# Substitutions in a minibinder against a Sulfobacillus MarR-type protein

A tryptophan on a β-strand was the most distinctive residue of the binding site on the target, an HTH marR-type domain-containing protein from Sulfobacillus. The site extended from there across neighbouring loops and helices to the end of the chain. The binder was an 88-residue minibinder with three helices. All structures and effects on binding described here were computed, not measured.

Target sequence: MYILSYLLNQDVNLLSWEDQIDEQLFTIMDFLKPRNLSLPISLPHLAMLRWLYRNPVLSISMAAAYSEVSQPAMTQTAQKLEREGWIIRHRDENDQRVVWISLTAEGRKHVERVEAMQHERLRQLIENLSAEDKETLAQILAKIQQNVRQTL

Starting binder sequence: MSYVEFVEDQVDQLDQFSRYAIDQKDEELMNLYRSAANQAQAKLEDDLADLEASEDGNPEVIEKMRELLEELEEDMAEFEEAYEELMQ

A model of the two together, with the target as the first chain:
């Protein structure tokens, strides 16, 4: 989209559905993003904890692949989170290339707090929608989720 | 990474971790495996049920997901057999 057409805002019919939905999702996801955390970690570190919340044990290599970072970078992240007491690292003595990570009870508490904050922000966004609109939204989102699951 | 590739990697990693937990003879690691495997099984069952209920369900994805769920369940049974042998 050219900046001139944006500034003039004269013909919204030139926007594809993909462009409109992309803008809408960006705004919504930015609002839902964790903010005002009293945690001494960055958003990438928090993302790793949230992956572990959904996958109670991961290898460092898998965590790196999921986060699209190098294994040395993931190792540094894991070391920091271990020092903070939020994850445990388990080194395989027979295969030193494999390091397993899991959440501590404290790490789990922090993730749960973040998840609850996002859930409340989502509730605020949709609370003035009718029950019918909420149901329709859920049905549409479910169809889109199924499309994600249909790829090999 | 596709959704099916993600699930396949998860199943493979859980099997690898199960063997590590048994090898360490560590009850806490074995319980971590049980928790992770049960959680993965429940999610796979839900996802598969959703795909099977869909009019647009891709038969190749459904069949692969069935295979992965069976693989996970077999791995879980093998873990419990190994655990029983350790406790003898």

Each mutant carried a single substitution and was compared with the best design so far, initially the starting binder.

## The target's C-terminal end and the Trp51 patch

The first mutant, N58R, altered a binder loop residue that packed against target Gln150 and hydrogen-bonded with it. The substitution was predicted to be neutral and was not kept. Arg58 made the same kinds of contact as the asparagine, suggesting that its length and charge added little.

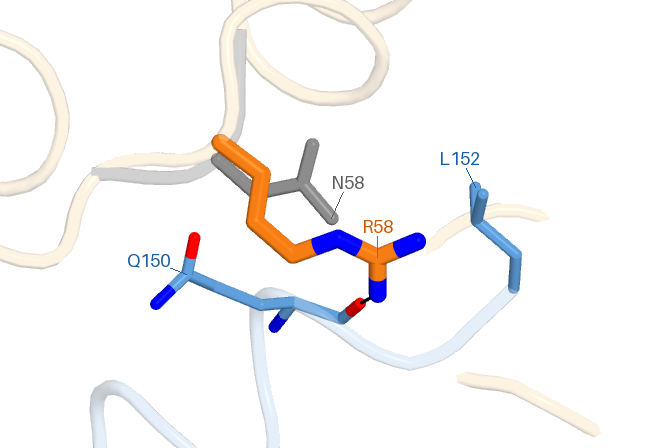
N58R beside target Gln150 and Leu152, with the old side chain in gray, the new one in orange and target residues in blue. Dashes in these pictures mark polar contacts in a single prediction; the text counts only contacts that most of the models share.

S2G removed a side chain near the binder's N-terminus that lay against target Thr151 and Leu152 and hydrogen-bonded to the Leu152 backbone. The mutant performed like the starting design in silico and was set aside. Gly2 only grazed these residues, but binder Tyr3 and Val4 gained backbone hydrogen bonds with Thr151, which may have compensated.

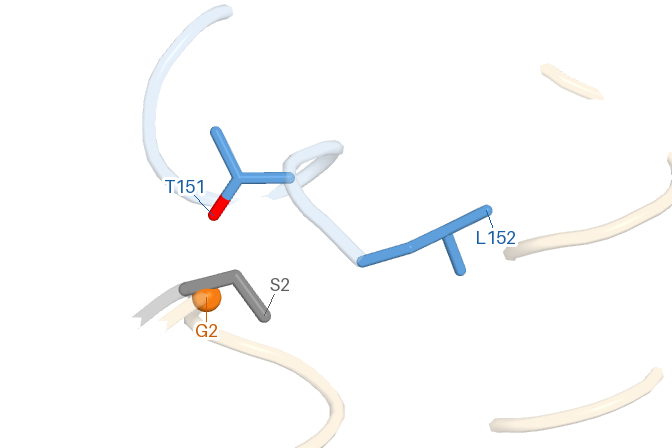
S2G with target Thr151 and Leu152.

In helix 1, F6Y added a hydroxyl to a ring resting on target Trp51 and Tyr66. The model showed no clear change, so Phe6 stayed. Tyrosine preserved the packing and hydrogen-bonded to target Asn55, while binder Ser2 and Asn58 lost hydrogen bonds. Either aromatic ring appeared to suit this patch.

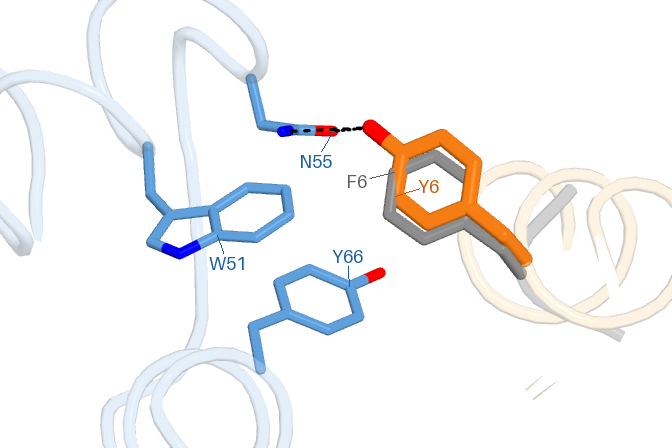
F6Y with target Trp51, Asn55 and Tyr66.

K43R replaced a helix 2 lysine that sat near the like charge of target Arg149. This mutant outperformed the starting design in silico and became the best design so far. Arg43 made no persistent target contact in this structure, and although also positive, it was no longer close to Arg149. Reduced repulsion may have contributed, but these contacts did not fully explain the gain.

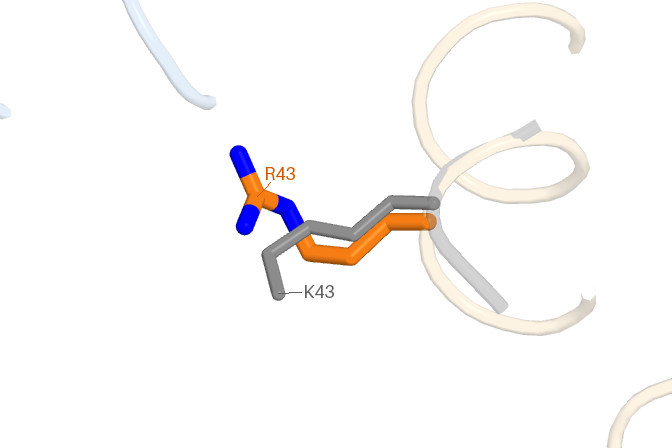
K43R, with no target residue near enough to be drawn.

## Trp100 and the neighbouring loops

Binder Gln16, in helix 1, leaned on target Trp100 and was changed in Q16R. The predicted effect was negligible, and glutamine was retained. Arg16 packed on the same ring and found no new partner, despite the nearby target aspartates.

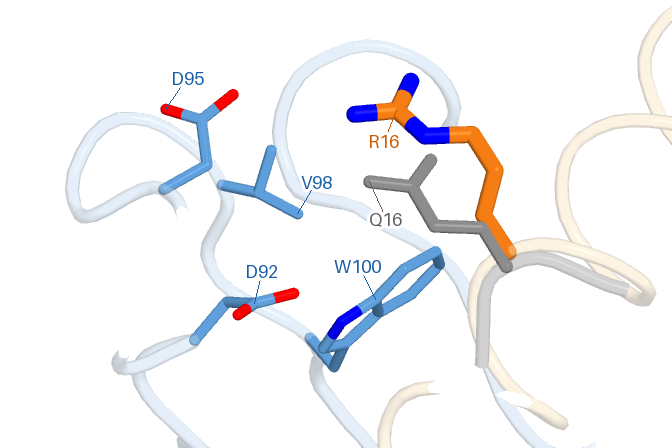
Q16R with target Asp92, Asp95, Val98 and Trp100.

L32M exchanged a helix 2 leucine that was seated against target Pro56, Val57 and Ser102. The substitution was predicted to be deleterious and was discarded. Met32 kept only the Ser102 contact. The branched leucine probably fitted the nonpolar surface of Pro56 and Val57 better than the flexible, unbranched methionine.

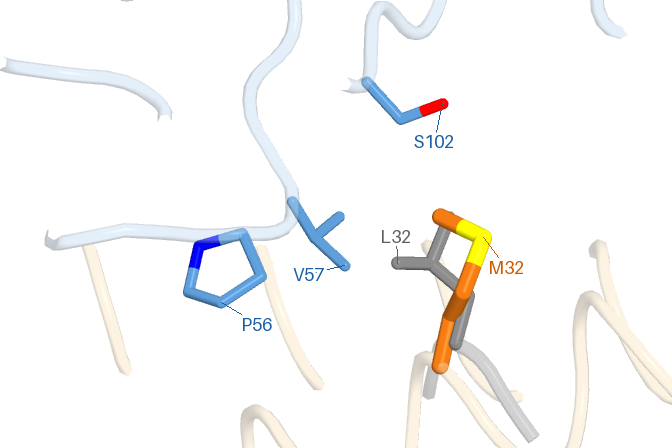
L32M with target Pro56, Val57 and Ser102.

Q16E placed a negative charge where binder Gln16 touched target Trp100. By the model, this mutant was about as likely to bind as the best design so far, which remained unchanged. Glu16 still packed on the tryptophan but approached the like charge of target Asp95. With either charge tolerated, electrostatics seemed to matter little here.

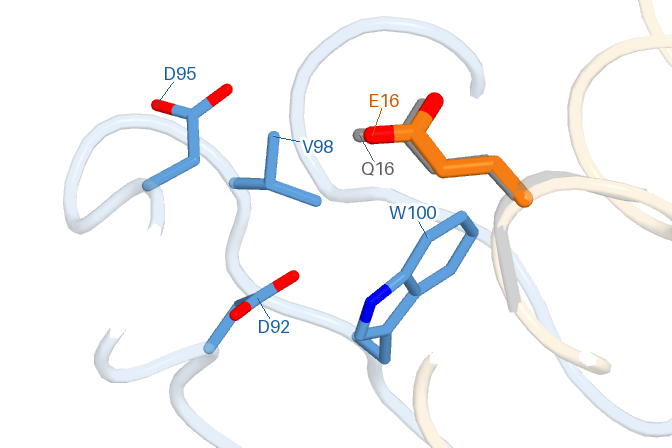
Q16E with target Asp92, Asp95, Val98 and Trp100.

One helical turn further along, Y20S removed a large ring that lay against target His90, Asp92 and Trp100. The predicted effect was positive, and the substitution was carried forward with K43R. Ser20 gave up the ring's packing but hydrogen-bonded to the backbone of target Glu93, and binder Gln24 came to rest on Glu93. Tyrosine may have been too bulky for helix 1 to settle against this loop.

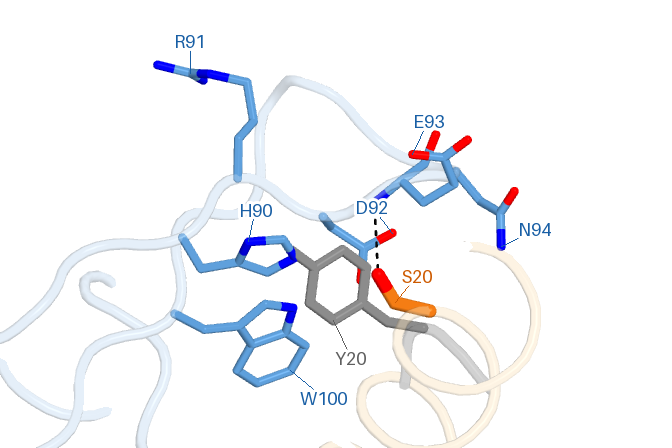
Y20S with target His90, Asp92, Glu93 and Trp100.

## The C-terminal flank and the centre of the site

E60D shortened a helix 3 glutamate that touched target Leu152. The mutant neither outperformed nor underperformed the best design so far in silico, and it was dropped. Asp60 had no lasting contact with the target, implying that this peripheral packing contributed little.

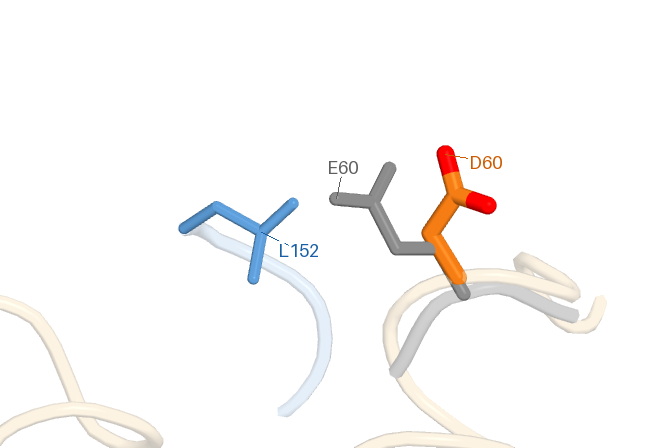
E60D with target Leu152.

Q10Y put an aromatic ring in helix 1, replacing a glutamine that hydrogen-bonded to target Asn55. The model made this mutant more likely to bind, and it became the best design so far. Tyr10 packed against target Asn55, Leu58 and Met62. Around it, binder Phe6 regained a contact with Trp51 that had lapsed with Y20S, and binder Asp9 and Gln13 gained hydrogen bonds to Tyr66 and the Ser59 backbone. The ring probably covered a partly hydrophobic surface that glutamine had left poorly filled.

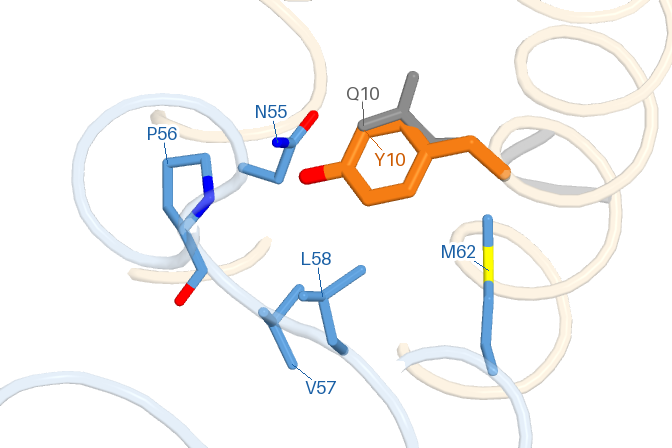
Q10Y with target Asn55, Val57, Leu58 and Met62.

D50P introduced proline into helix 2, where the backbone of binder Asp50 hydrogen-bonded to target Gln146. It was predicted to be neutral and was not adopted. Pro50 lost that bond and only brushed Gln146, while binder Asp47 packed against target Arg149. Proline often disrupts helices, but its position near the helix end may have limited the cost.

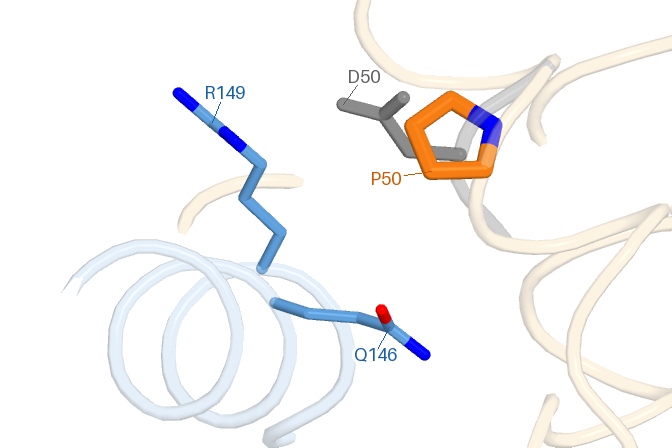
D50P with target Gln146 and Arg149.

The adjacent binder residue, Leu51, lay against target Gln146 and Gln150 and was enlarged in L51F. Predicted binding stayed about level, so leucine remained. Phe51 packed on Arg149 and Gln150 instead, and binder Ser54 and Asp56 lost their hydrogen bonds to the two glutamines. The ring seemed to trade one set of contacts for another.

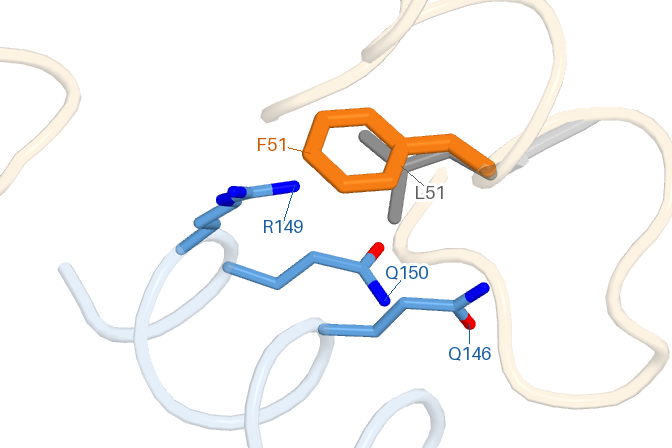
L51F with target Gln146, Arg149 and Gln150.

R43A truncated binder Arg43, which in the best design so far now hydrogen-bonded to target Asn55 and the backbone of Arg54. The mutant underperformed in silico, and arginine was kept. Ala43 had no stable target contact, and a new bond from binder Gln39 to the Arg54 backbone evidently did not compensate. Since alanine could not repel target Arg149 either, arginine's advantage probably also involved its reach and hydrogen-bonding guanidinium group.

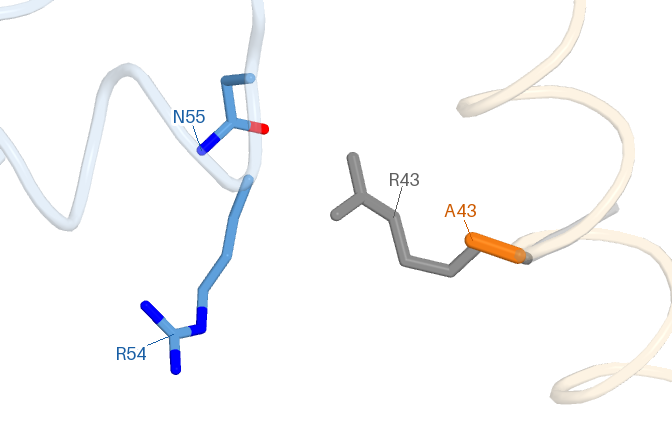
R43A with target Arg54 and Asn55.

## The Asp92 loop and the Arg149 edge

S20H returned a ring to binder position 20, where serine touched target Asp92 and hydrogen-bonded to the Glu93 backbone. The predicted effect was neutral, leaving serine in place. His20 lost the hydrogen bond but packed on Asp92 and Trp100. A ring smaller than tyrosine's could apparently be accommodated, with packing offsetting the lost bond.

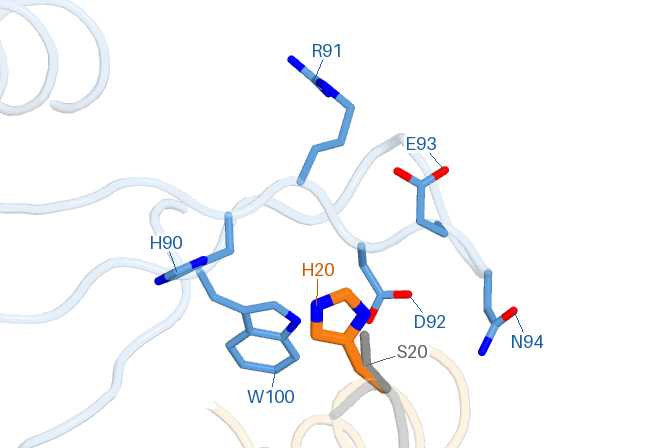
S20H with target Asp92, Glu93 and Trp100.

Q24S shortened a helix 1 glutamine that lay against target Glu93 and hydrogen-bonded to the backbone of Arg91. The substitution was predicted to be beneficial and joined the best design so far. Ser24 still touched Glu93 but lost the hydrogen bond, so the contacts did not account for the improvement. A short side chain may simply have fitted more easily beside the loop.

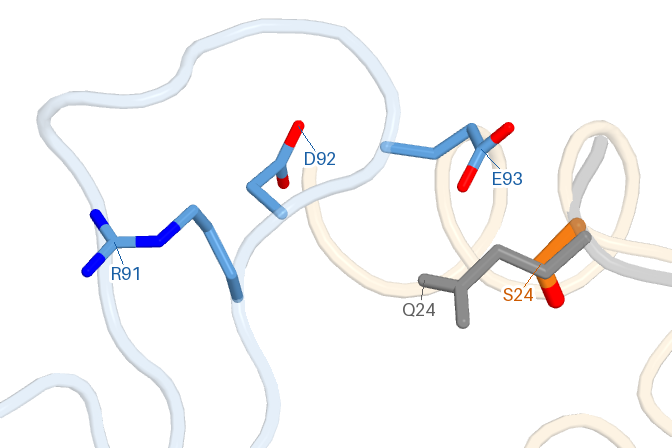
Q24S with target Arg91, Asp92 and Glu93.

D50A removed the charge from binder Asp50, which at this stage formed a salt bridge with target Arg149 as well as its backbone bond to Gln146. In silico, the mutant matched the best design so far and was not retained. Ala50 kept the backbone bond, binder Asp47 packed on Arg149, and binder Ser54 lost its bond to Gln146. As with proline, the aspartate appeared dispensable, perhaps because salt bridges near solvent often contribute little.

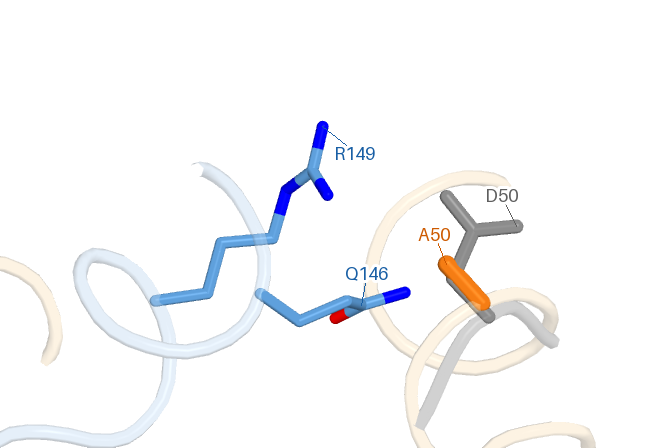
D50A with target Gln146 and Arg149.

Q16H placed an imidazole where binder Gln16 rested on target Trp100. No clear benefit or penalty was predicted, and glutamine again stayed. His16 maintained the packing, and both it and binder Ser20 hydrogen-bonded to target Asp92, while binder Asp9 lost contact with Met62. Every residue tried here touched Trp100, which may have been all this position required.

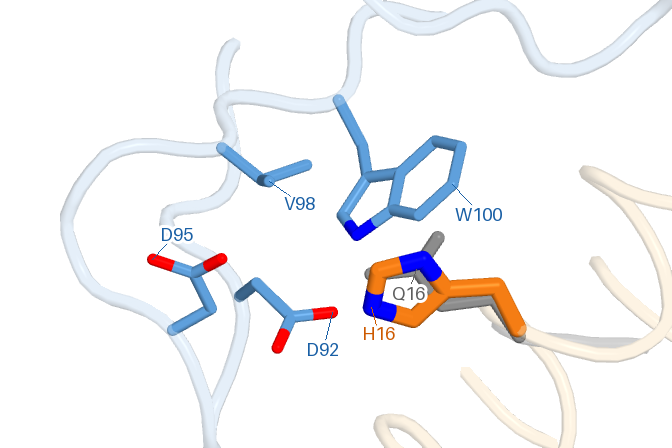
Q16H with target Asp92, Asp95, Val98 and Trp100.

## The complete interface

The best design overall combined K43R, Y20S, Q10Y and Q24S. It outperformed the starting design in silico by a large margin, and its interface was predicted with confidence.

Final binder sequence: MSYVEFVEDYVDQLDQFSRSAIDSKDEELMNLYRSAANQAQARLEDDLADLEASEDGNPEVIEKMRELLEELEEDMAEFEEAYEELMQ

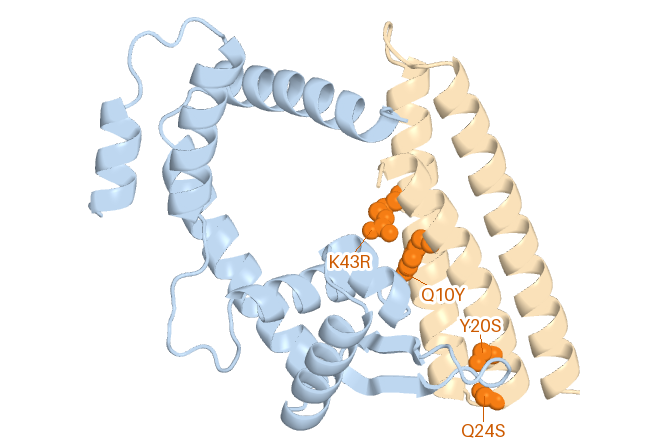
The final complex, with the target in pale blue, the binder in pale orange and the side chains that differ from the start as orange spheres.

The predictions favored close packing at the centre of the site: tyrosine at binder position 10 against target Asn55, Leu58 and Met62, and leucine at 32 against Pro56, Val57 and Ser102. Either phenylalanine or tyrosine served at binder position 6, over target Trp51 and Tyr66. Binder Gln13 and Phe17 also covered target Trp100, but were never varied.

Among polar positions, the model preferred arginine at binder position 43, reaching target Asn55 and the Arg54 backbone. Beside the target's Asp92–Glu93 loop, it favored serine at binder positions 20 and 24, with histidine a comparable option at 20. Binder position 16 accepted varied side chains, and the substitutions at 2, 50, 51, 58 and 60, facing the target's C-terminal end, made little predicted difference.

The predictions argued against glutamine at binder position 10, tyrosine at 20, glutamine at 24, methionine at 32, and lysine or alanine at 43. Overall, they favored a snug nonpolar centre and limited bulk beside the acidic loop, whereas extra hydrogen bonds alone did not reliably improve a design.